Substitutions in a minibinder against the Ribonuclease P protein component

The target was the Ribonuclease P protein component from Flavobacteriales.

Target sequence: MKLTFGKNEKLKSRKAFDELFSDGKTFVSHPIRFVYKIKPKADYNIRVGVSVGKKKFKYAVDRNLLKRRAKEAYRLNKLLLEPNENYSVDLVMIYTSTKHQPFEVIEQSVKTLLEKLNEAIQTKKD

Starting binder: DYEEEERRIKKEVMKELNKLMDFADKLKKIAEGSKIAEEAVDKLQMNLSVFEDAIEVLPAEDAVPLLEKQKKFAEEVKEIVLNN

This is the structural model for those sequences.
């Protein structure tokens, strides 16, 4: 089992963002919101991005710290997403709090949301 | 220089994005009390936040069309807010 977060798992596609903006679904567990789209299987399992609003956190050092915490929470818990042969996922994790939350709080929210996302992936019917 | 032009374009996209974010904040206040209007503004604000960070990872040529779509969506949300 690997707990990595490689280049192929990072969301960098204009088309993916366009689809998330128009058709993305959400789950919320404060201080994290998932915006996601489950898609027919492509050459990847999941692609992940992280967002921390500049209006809530003016300084880049603060935003980068919170992004790192969210990415680490994802990396440590990504095996909660079971393999699926039929679907790929594009995901953005949004930090929604105006306060620096400790890692443990962020991690618990990410775990909860990964469990919900996994259920959505494994029970999806097309 | 290609990198300087890239940086210049992204700076302009960010400037326009900040205007949209301020606009969405104003719409949020007007939308208070209407579930339909509040949900529309929430979706707009969510999209703008995600786009703000997407600019960092996208080439400038991809960020510009996305900005134009956000501008169009912002006008659609404005109409929803004003009619509800």
């Amino acid at each position: 089992m690997k707990l990595t977060f490689g280049k192929n798992e990072k969301l960098k596609s204009r088309k993916a963002f366009d689809e998330l903006f128009s058709d993305g679904k959400t789950f919320v567990s404060h201080p994290i919101r998932f915006v996601y789209k489950i898609k027919p299987k492509a050459d990847y399992n999941i692609r992940v991005g992280v967002s921390v609003g500049k209006k809530k956190f003016k300084y880049a050092v603060d935003r980068n710290l919170l992004k790192r915490r969210a990415k680490e929470a994802y990396r440590l818990n990504k095996l909660l997403l079971e393999p699926n042969e039929n679907y790929s996922v594009d995901l953005v994790m949004i930090y929604t709090s105006t306060k620096h939350q400790p890692f443990e709080v962020i991690e618990q929210s990410v775990k909860t949301l990964l469990e919900k996302l996994n259920e959505a992936i494994q029970t999806k019917k097309d | 220089d290609y990198e300087e032009e890239e940086r210049r374009i992204k700076k302009e996209v960010m400037k326009e994005l900040n205007k949209l974010m301020d606009f969405a904040d104003k719409l949020k206040k007007i939308a208070e009390g209407s579930k339909i209007a509040e949900e529309a503004v929430d979706k707009l604000q969510m999209n703008l936040s995600v786009f703000e960070d997407a600019i960092e990872v996208l080439p400038a040529e991809d960020a510009v069309p996305l900005l134009e779509k956000q501008k169009k969506f912002a006008e659609e949300v404005k109409e929803i807010v004003l009619n509800n």

All structures and binding outcomes described here were computed, and none was measured.

The first mutant carried p.Met46Gln in the binder's second helix, where methionine lay against target Thr26, Arg33, Val35 and Ile94. Predicted affinity decreased sharply, and the start remained the running best. Glutamine hydrogen-bonded to Arg33 and still touched Val35 and Ile94, but lost Thr26. A polar amide was probably a poor cover for this partly hydrophobic sheet.

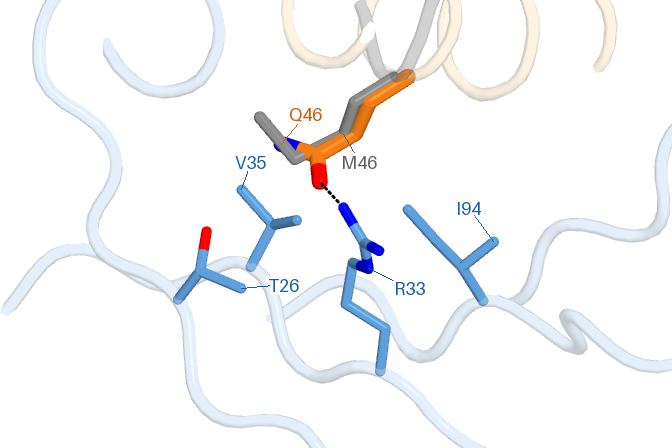
The p.Met46Gln site, with the old side chain gray, the new one orange, and target Thr26, Arg33, Val35 and Ile94 blue. Each close-up shows one of several predicted models, with close polar atoms joined by dashes; the text goes by what most predictions agree on, which may be fewer bonds.

Next, p.Val50Leu lengthened a second-helix side chain nestled among target Phe17, Phe21, Val92 and Ile94. The modelled interaction got much weaker. Leucine reached target Leu20 and lost Ile94, while binder Asp42 and Asp53 lost polar contacts and others formed elsewhere. In this background, the extra bulk may have shifted how the helix sat.

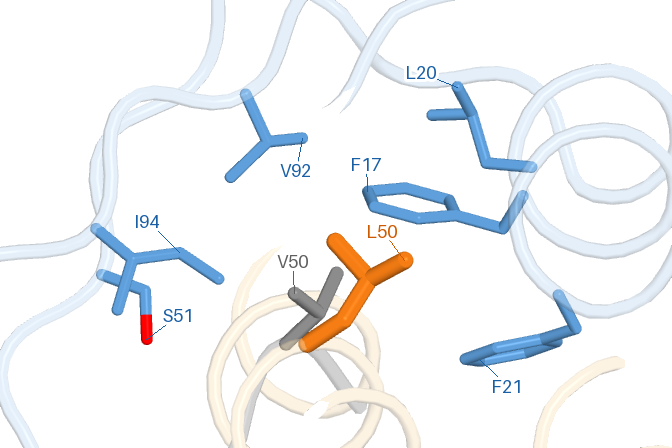
Binder p.Val50Leu among target Phe17, Leu20, Phe21, Val92 and Ile94.

The same p.Val50Leu was then paired with p.Leu58Tyr, at a binder loop residue touching target Ser13, Arg14 and Phe17. The pair was expected to hurt badly. No reliable bound arrangement emerged, so contacts could not explain the result, but tyrosine evidently offered no rescue.

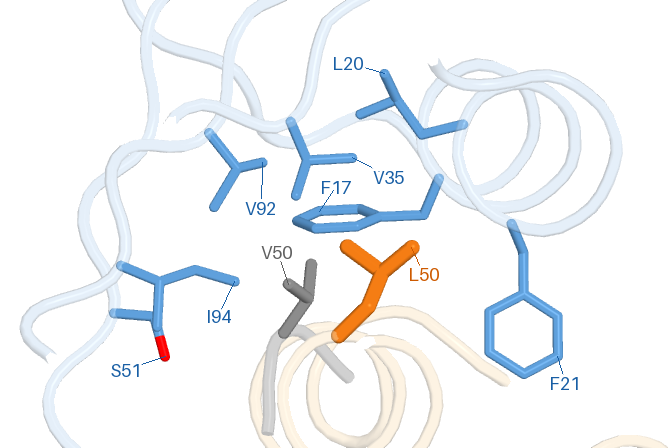
The p.Val50Leu half of the pair, near target Phe17, Phe21, Val35 and Val92.

With p.Lys43Arg, the change fell on a second-helix lysine that hydrogen-bonded to the backbone of target Ser22. Predicted affinity increased, making this the running best. Arginine bonded to the backbone of target Leu20, Phe21 and Gly24. Its broad guanidinium group likely suited the carbonyls exposed at the end of that target helix better than lysine's amine did.

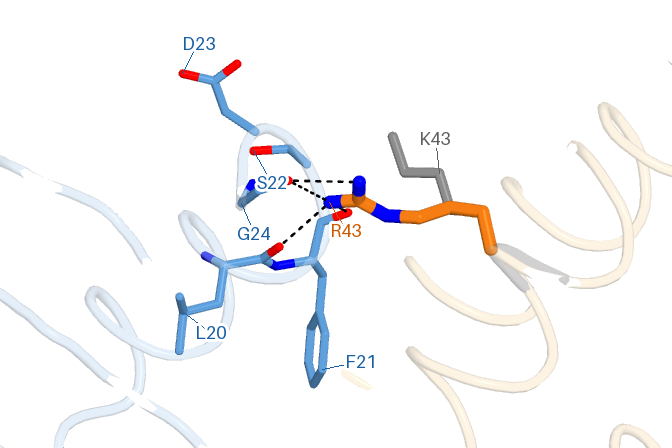
Binder p.Lys43Arg beside the target stretch from Leu20 to Gly24.

On that background came p.Asp53Leu and p.Leu58Thr. Binder Asp53, in the second helix, had hydrogen-bonded to target Ser51 and the Val52 backbone and formed a salt bridge with Lys67; binder Leu58 had rested on target Ser13, Arg14 and Phe17. The modelled interface improved, and both substitutions were carried forward. Leu53 settled against target Phe17, Gly49, Val50 and Val92, while Thr58 kept only Phe17, and nearby packing shifted around target Ile94. Burying hydrophobic surface plausibly outweighed the lost polar bonds, though neither substitution was tested alone.

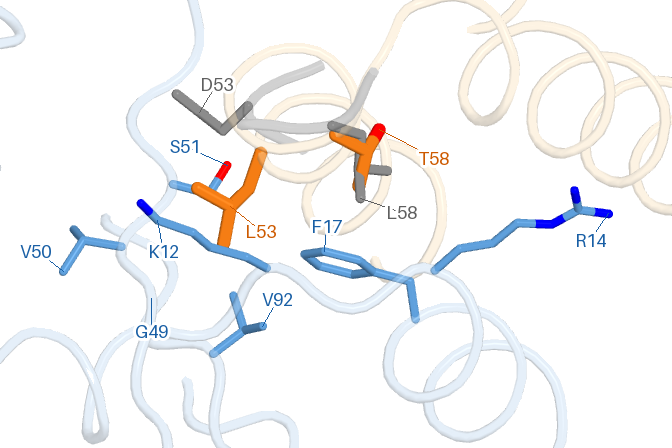
Binder p.Asp53Leu and p.Leu58Thr with target Arg14, Phe17, Gly49, Val50, Ser51 and Val92.

Binder Leu53, with its contacts to target Phe17, Gly49, Val50 and Val92, was then replaced through p.Leu53Phe. Predicted affinity was about the same, so leucine stayed. The ring traded Val92 for target Ser51 and kept the rest, suggesting that either hydrophobic shape could cover this patch.

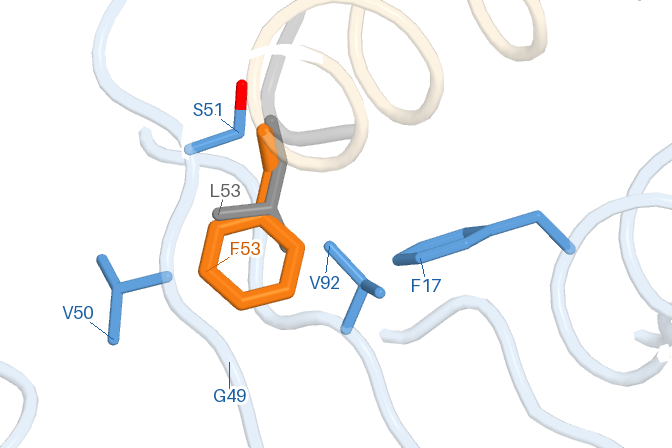
Binder p.Leu53Phe against target Phe17, Gly49, Val50, Ser51 and Val92.

Another mutant combined p.Glu56Lys in the second helix with p.Gln70Glu in the third. Glu56 had formed a salt bridge with target Lys67, and Gln70 had leaned on target Phe21. Together they were expected to hurt. Glu70 still touched Phe21, but Lys56 placed a positive charge near target Arg63 and Lys67. Turning attraction into repulsion was a likely cause, although the pairing left that unproven.

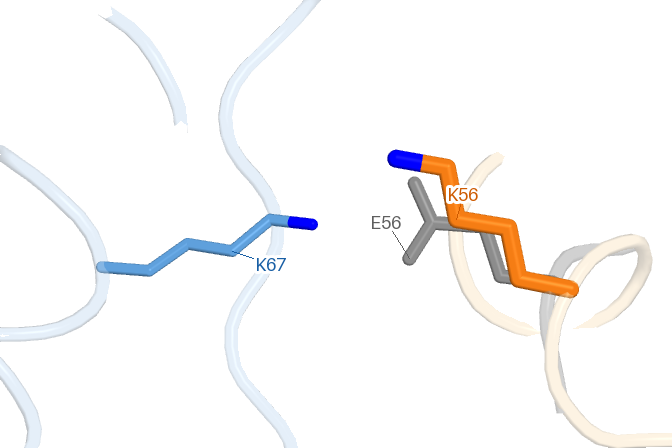
Binder p.Glu56Lys opposite target Lys67.

The substitutions p.Ala54Phe and p.Gln70Ile altered a second-helix alanine touching target Phe17 and the glutamine on target Phe21. The modelled interaction got weaker. Phe54 reached target Arg14 as well as Phe17, Ile70 made no lasting contact, and binder Lys69 lost its packing against target Asp18. Either crowding by the ring or the loss at Phe21 could have been responsible.

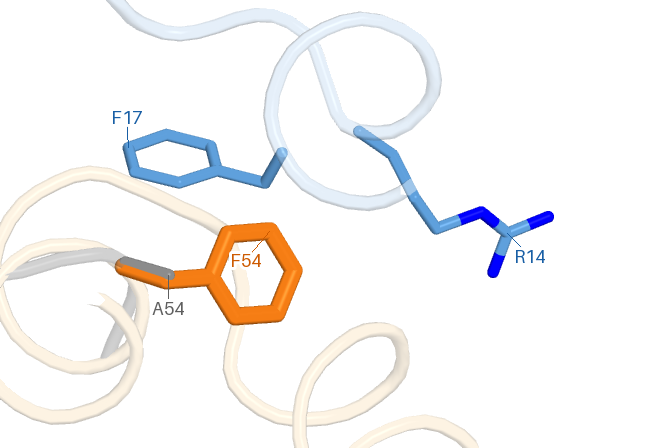
Binder p.Ala54Phe next to target Arg14 and Phe17.

In the second helix, p.Ser49Asp replaced a serine that touched target Ile94 and hydrogen-bonded through its own backbone to target Ser51. Predicted affinity hardly moved. Aspartate preserved both interactions, probably because a backbone bond depends little on the side chain.

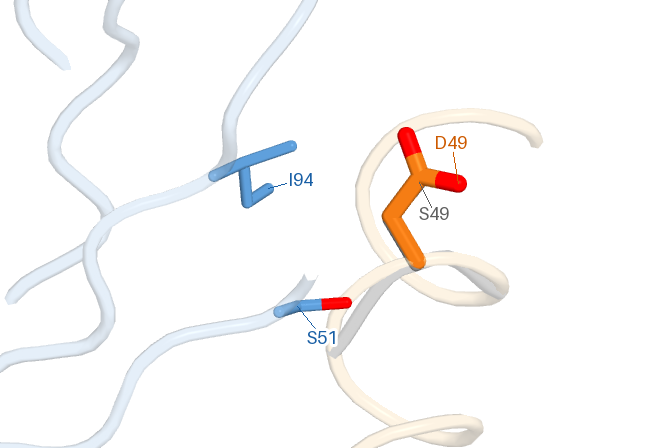
Binder p.Ser49Asp with target Ser51 and Ile94.

Aromatic rings entered together with p.Met46Trp and p.Val50Phe. In the running best, binder Met46 covered target Thr26, Arg33 and Val35, and binder Val50 met target Phe17, Phe21, Val35 and Val92. The modelled interface deteriorated severely. The binder could not be placed with confidence, so overfilling of this closely packed region was only a plausible guess.

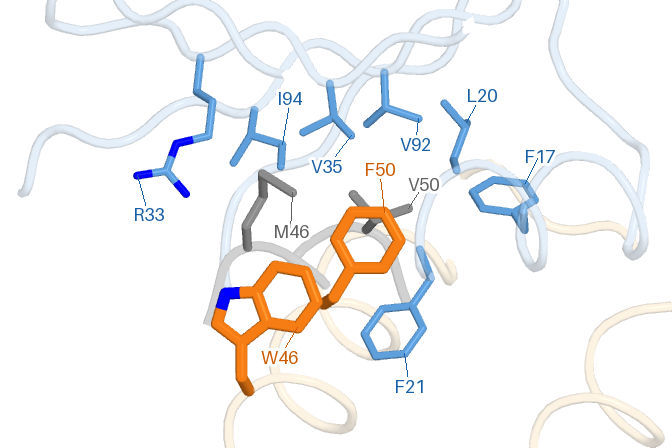
Binder p.Met46Trp and p.Val50Phe amid target Phe17, Phe21, Arg33, Val35 and Val92.

Then came p.Met14Tyr in the first helix and p.Glu52Pro in the second. Met14 had touched target Lys54, while Glu52 had lain against target Gly53 and bonded to the Lys54 backbone. The modelled interaction was essentially unchanged. Tyr14 now hydrogen-bonded to that backbone, Pro52 only grazed the target, and binder Asp42 and Met46 lost touch with target Arg33. The tyrosine's bond and added packing by binder Leu53 and Leu66 may have offset the losses.

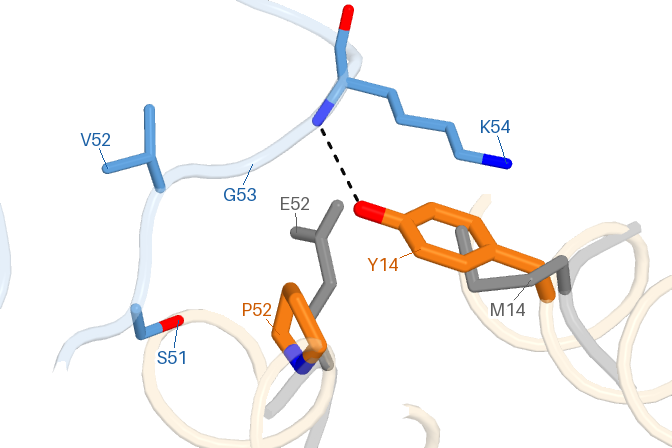
Binder p.Met14Tyr and p.Glu52Pro along target Ser51 to Lys54.

The next pair was p.Asn18Asp, at a first-helix residue that brushed target Lys55, and p.Asp62Gln, at a third-helix residue salt-bridged to target Arg14. It was expected neither to help nor to hurt. Asp18 found no stable partner, and Gln62 stayed against Arg14 without the charge pairing, which suggested that this salt bridge contributed little.

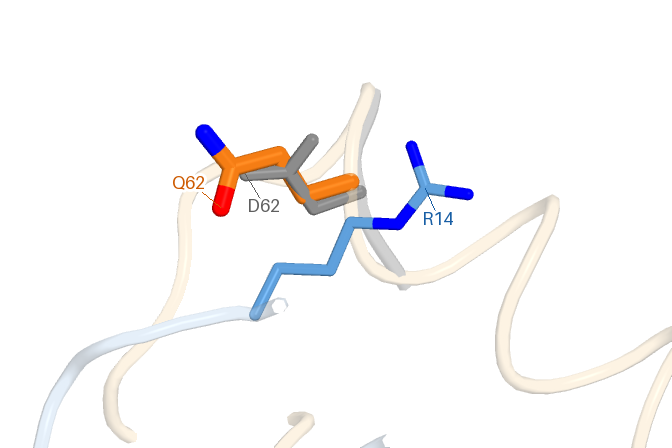
Binder p.Asp62Gln beside target Arg14.

Both p.Met14Tyr and p.Val50Leu returned in one mutant, replacing the methionine on target Lys54 and the valine among target Phe17, Phe21, Val35 and Val92. Predicted affinity stayed level with the running best. Tyr14 lay against Lys54, and Leu50 exchanged Phe17 for target Leu20. Leucine's earlier cost thus seemed to depend on context: the substitutions already carried forward may have accommodated it, or tyrosine may have compensated.

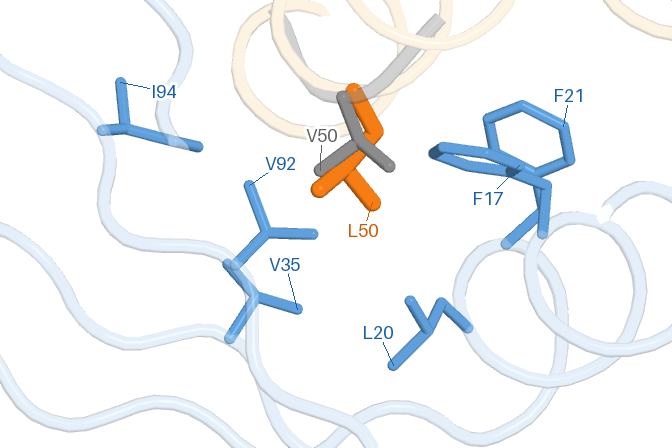
Binder p.Val50Leu surrounded by target Phe17, Leu20, Phe21, Val35 and Val92.

Adjacent positions changed with p.Glu52Asn and p.Leu53Gln. The glutamate had contacted target Gly53 and Lys54, and the leucine target Phe17, Gly49, Val50 and Val92. This time predicted affinity decreased. Asn52 hydrogen-bonded to target Ser51 and the Val52 backbone, while Gln53 touched only target Val50 and Ser51. The new bonds probably failed to repay the lost hydrophobic packing, though the two effects could not be separated.

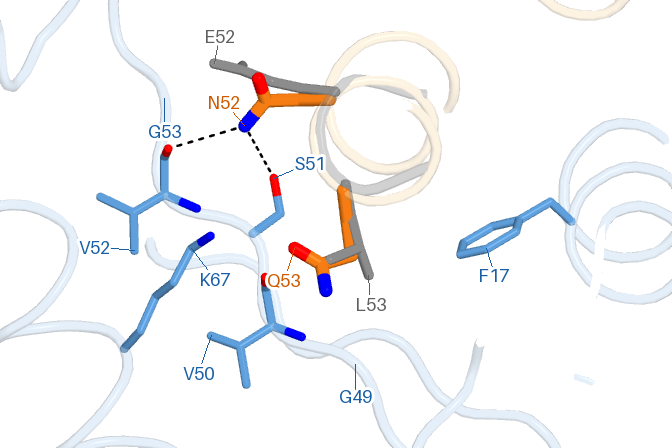
Binder p.Glu52Asn and p.Leu53Gln near target Phe17, Gly49 to Gly53, and Lys67.

A further mutant joined p.Val50Lys, at the valine facing target Phe17, Phe21, Val35 and Val92, with p.Asp62Ala, at the partner of target Arg14. The modelled interaction became far weaker, and no dependable complex was obtained. Since losing the Arg14 salt bridge had been tolerated before, putting a charge among hydrophobic residues was the likelier cause.

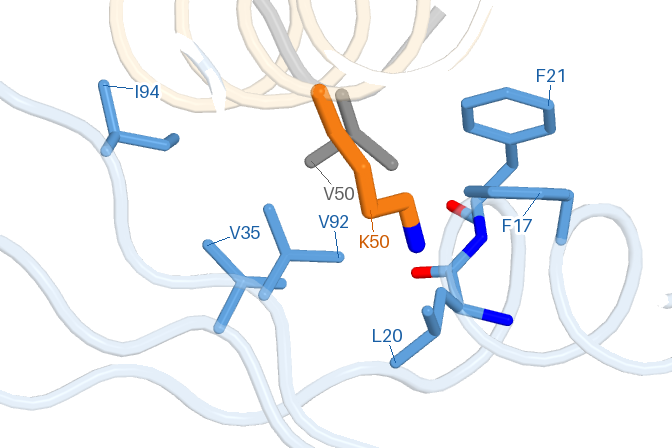
Binder p.Val50Lys, overlaid on the running best's pose, with target Phe17, Phe21, Val35 and Val92.

In the third helix, p.Lys69His replaced a lysine that lay against target Asp18 and formed a salt bridge with it. The modelled interface held steady. Histidine hydrogen-bonded to Asp18, apparently an adequate alternative.

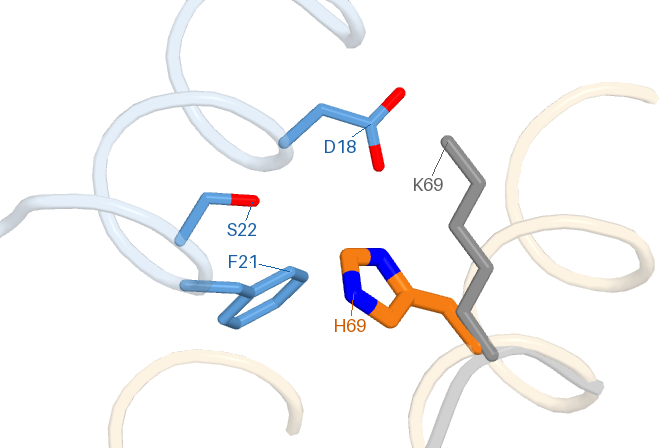
Binder p.Lys69His near target Asp18, Phe21 and Ser22.

The combination of p.Phe51Arg and p.Thr58Val changed a second-helix ring resting on target Phe21 and the loop threonine on target Phe17. Predicted affinity decreased. Arg51 still touched Phe21 and Val58 added target Arg14, but binder Arg43 lost its bond to target Leu20, and binder Gln70 left Phe21. Removing the ring may have loosened the packing around Phe21, although valine could have contributed.

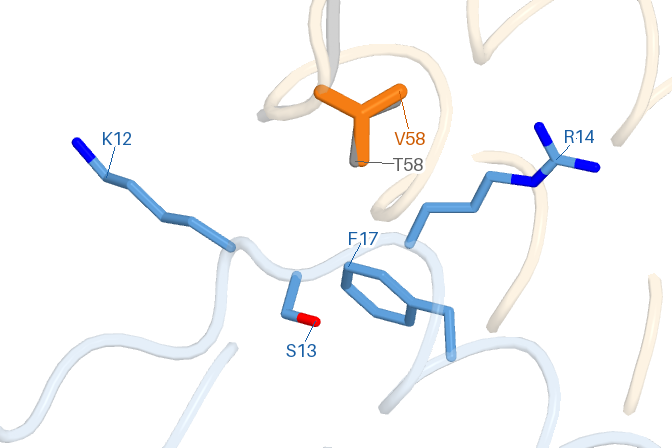
Binder p.Thr58Val with target Lys12, Ser13, Arg14 and Phe17.

The best design overall carried p.Lys43Arg, p.Asp53Leu and p.Leu58Thr. Its interface was confidently modelled, and its predicted affinity was far higher than that of the start.

Final binder: DYEEEERRIKKEVMKELNKLMDFADKLKKIAEGSKIAEEAVDRLQMNLSVFELAIEVTPAEDAVPLLEKQKKFAEEVKEIVLNN

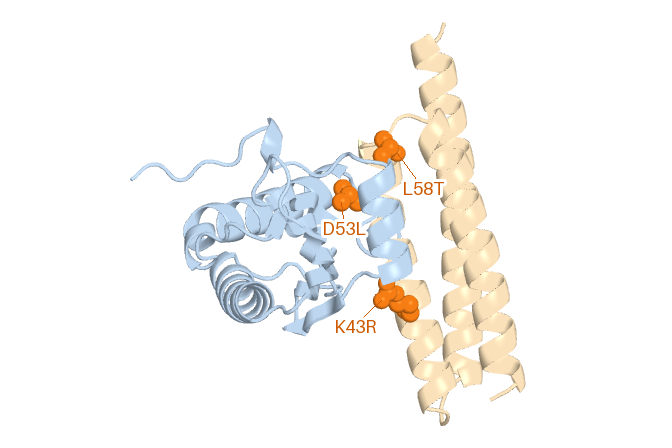
The final complex, with the target pale blue, the binder pale orange and the substituted side chains as orange spheres.

The predictions favored a binder whose second helix laid hydrophobic side chains over target Phe17, Phe21 and the neighboring sheet. On the binder, that meant methionine at 46, compact valine at 50 (leucine passed in only one context), and leucine or phenylalanine at 53. Paired substitutions also supported, less directly, keeping aromatic Phe51 and small Ala54.

Around that core, the predictions favored binder Arg43 for the target's exposed backbone carbonyls and an acidic residue at 56 facing target Lys67. Binder positions 14, 18, 49, 52, 62 and 69 accepted some changes without predicted gain. The things to avoid, several seen only in pairs, were polar or charged side chains at 46, 50, 51 and 53, large rings at 46, 50 and 54, and positive charge at 56.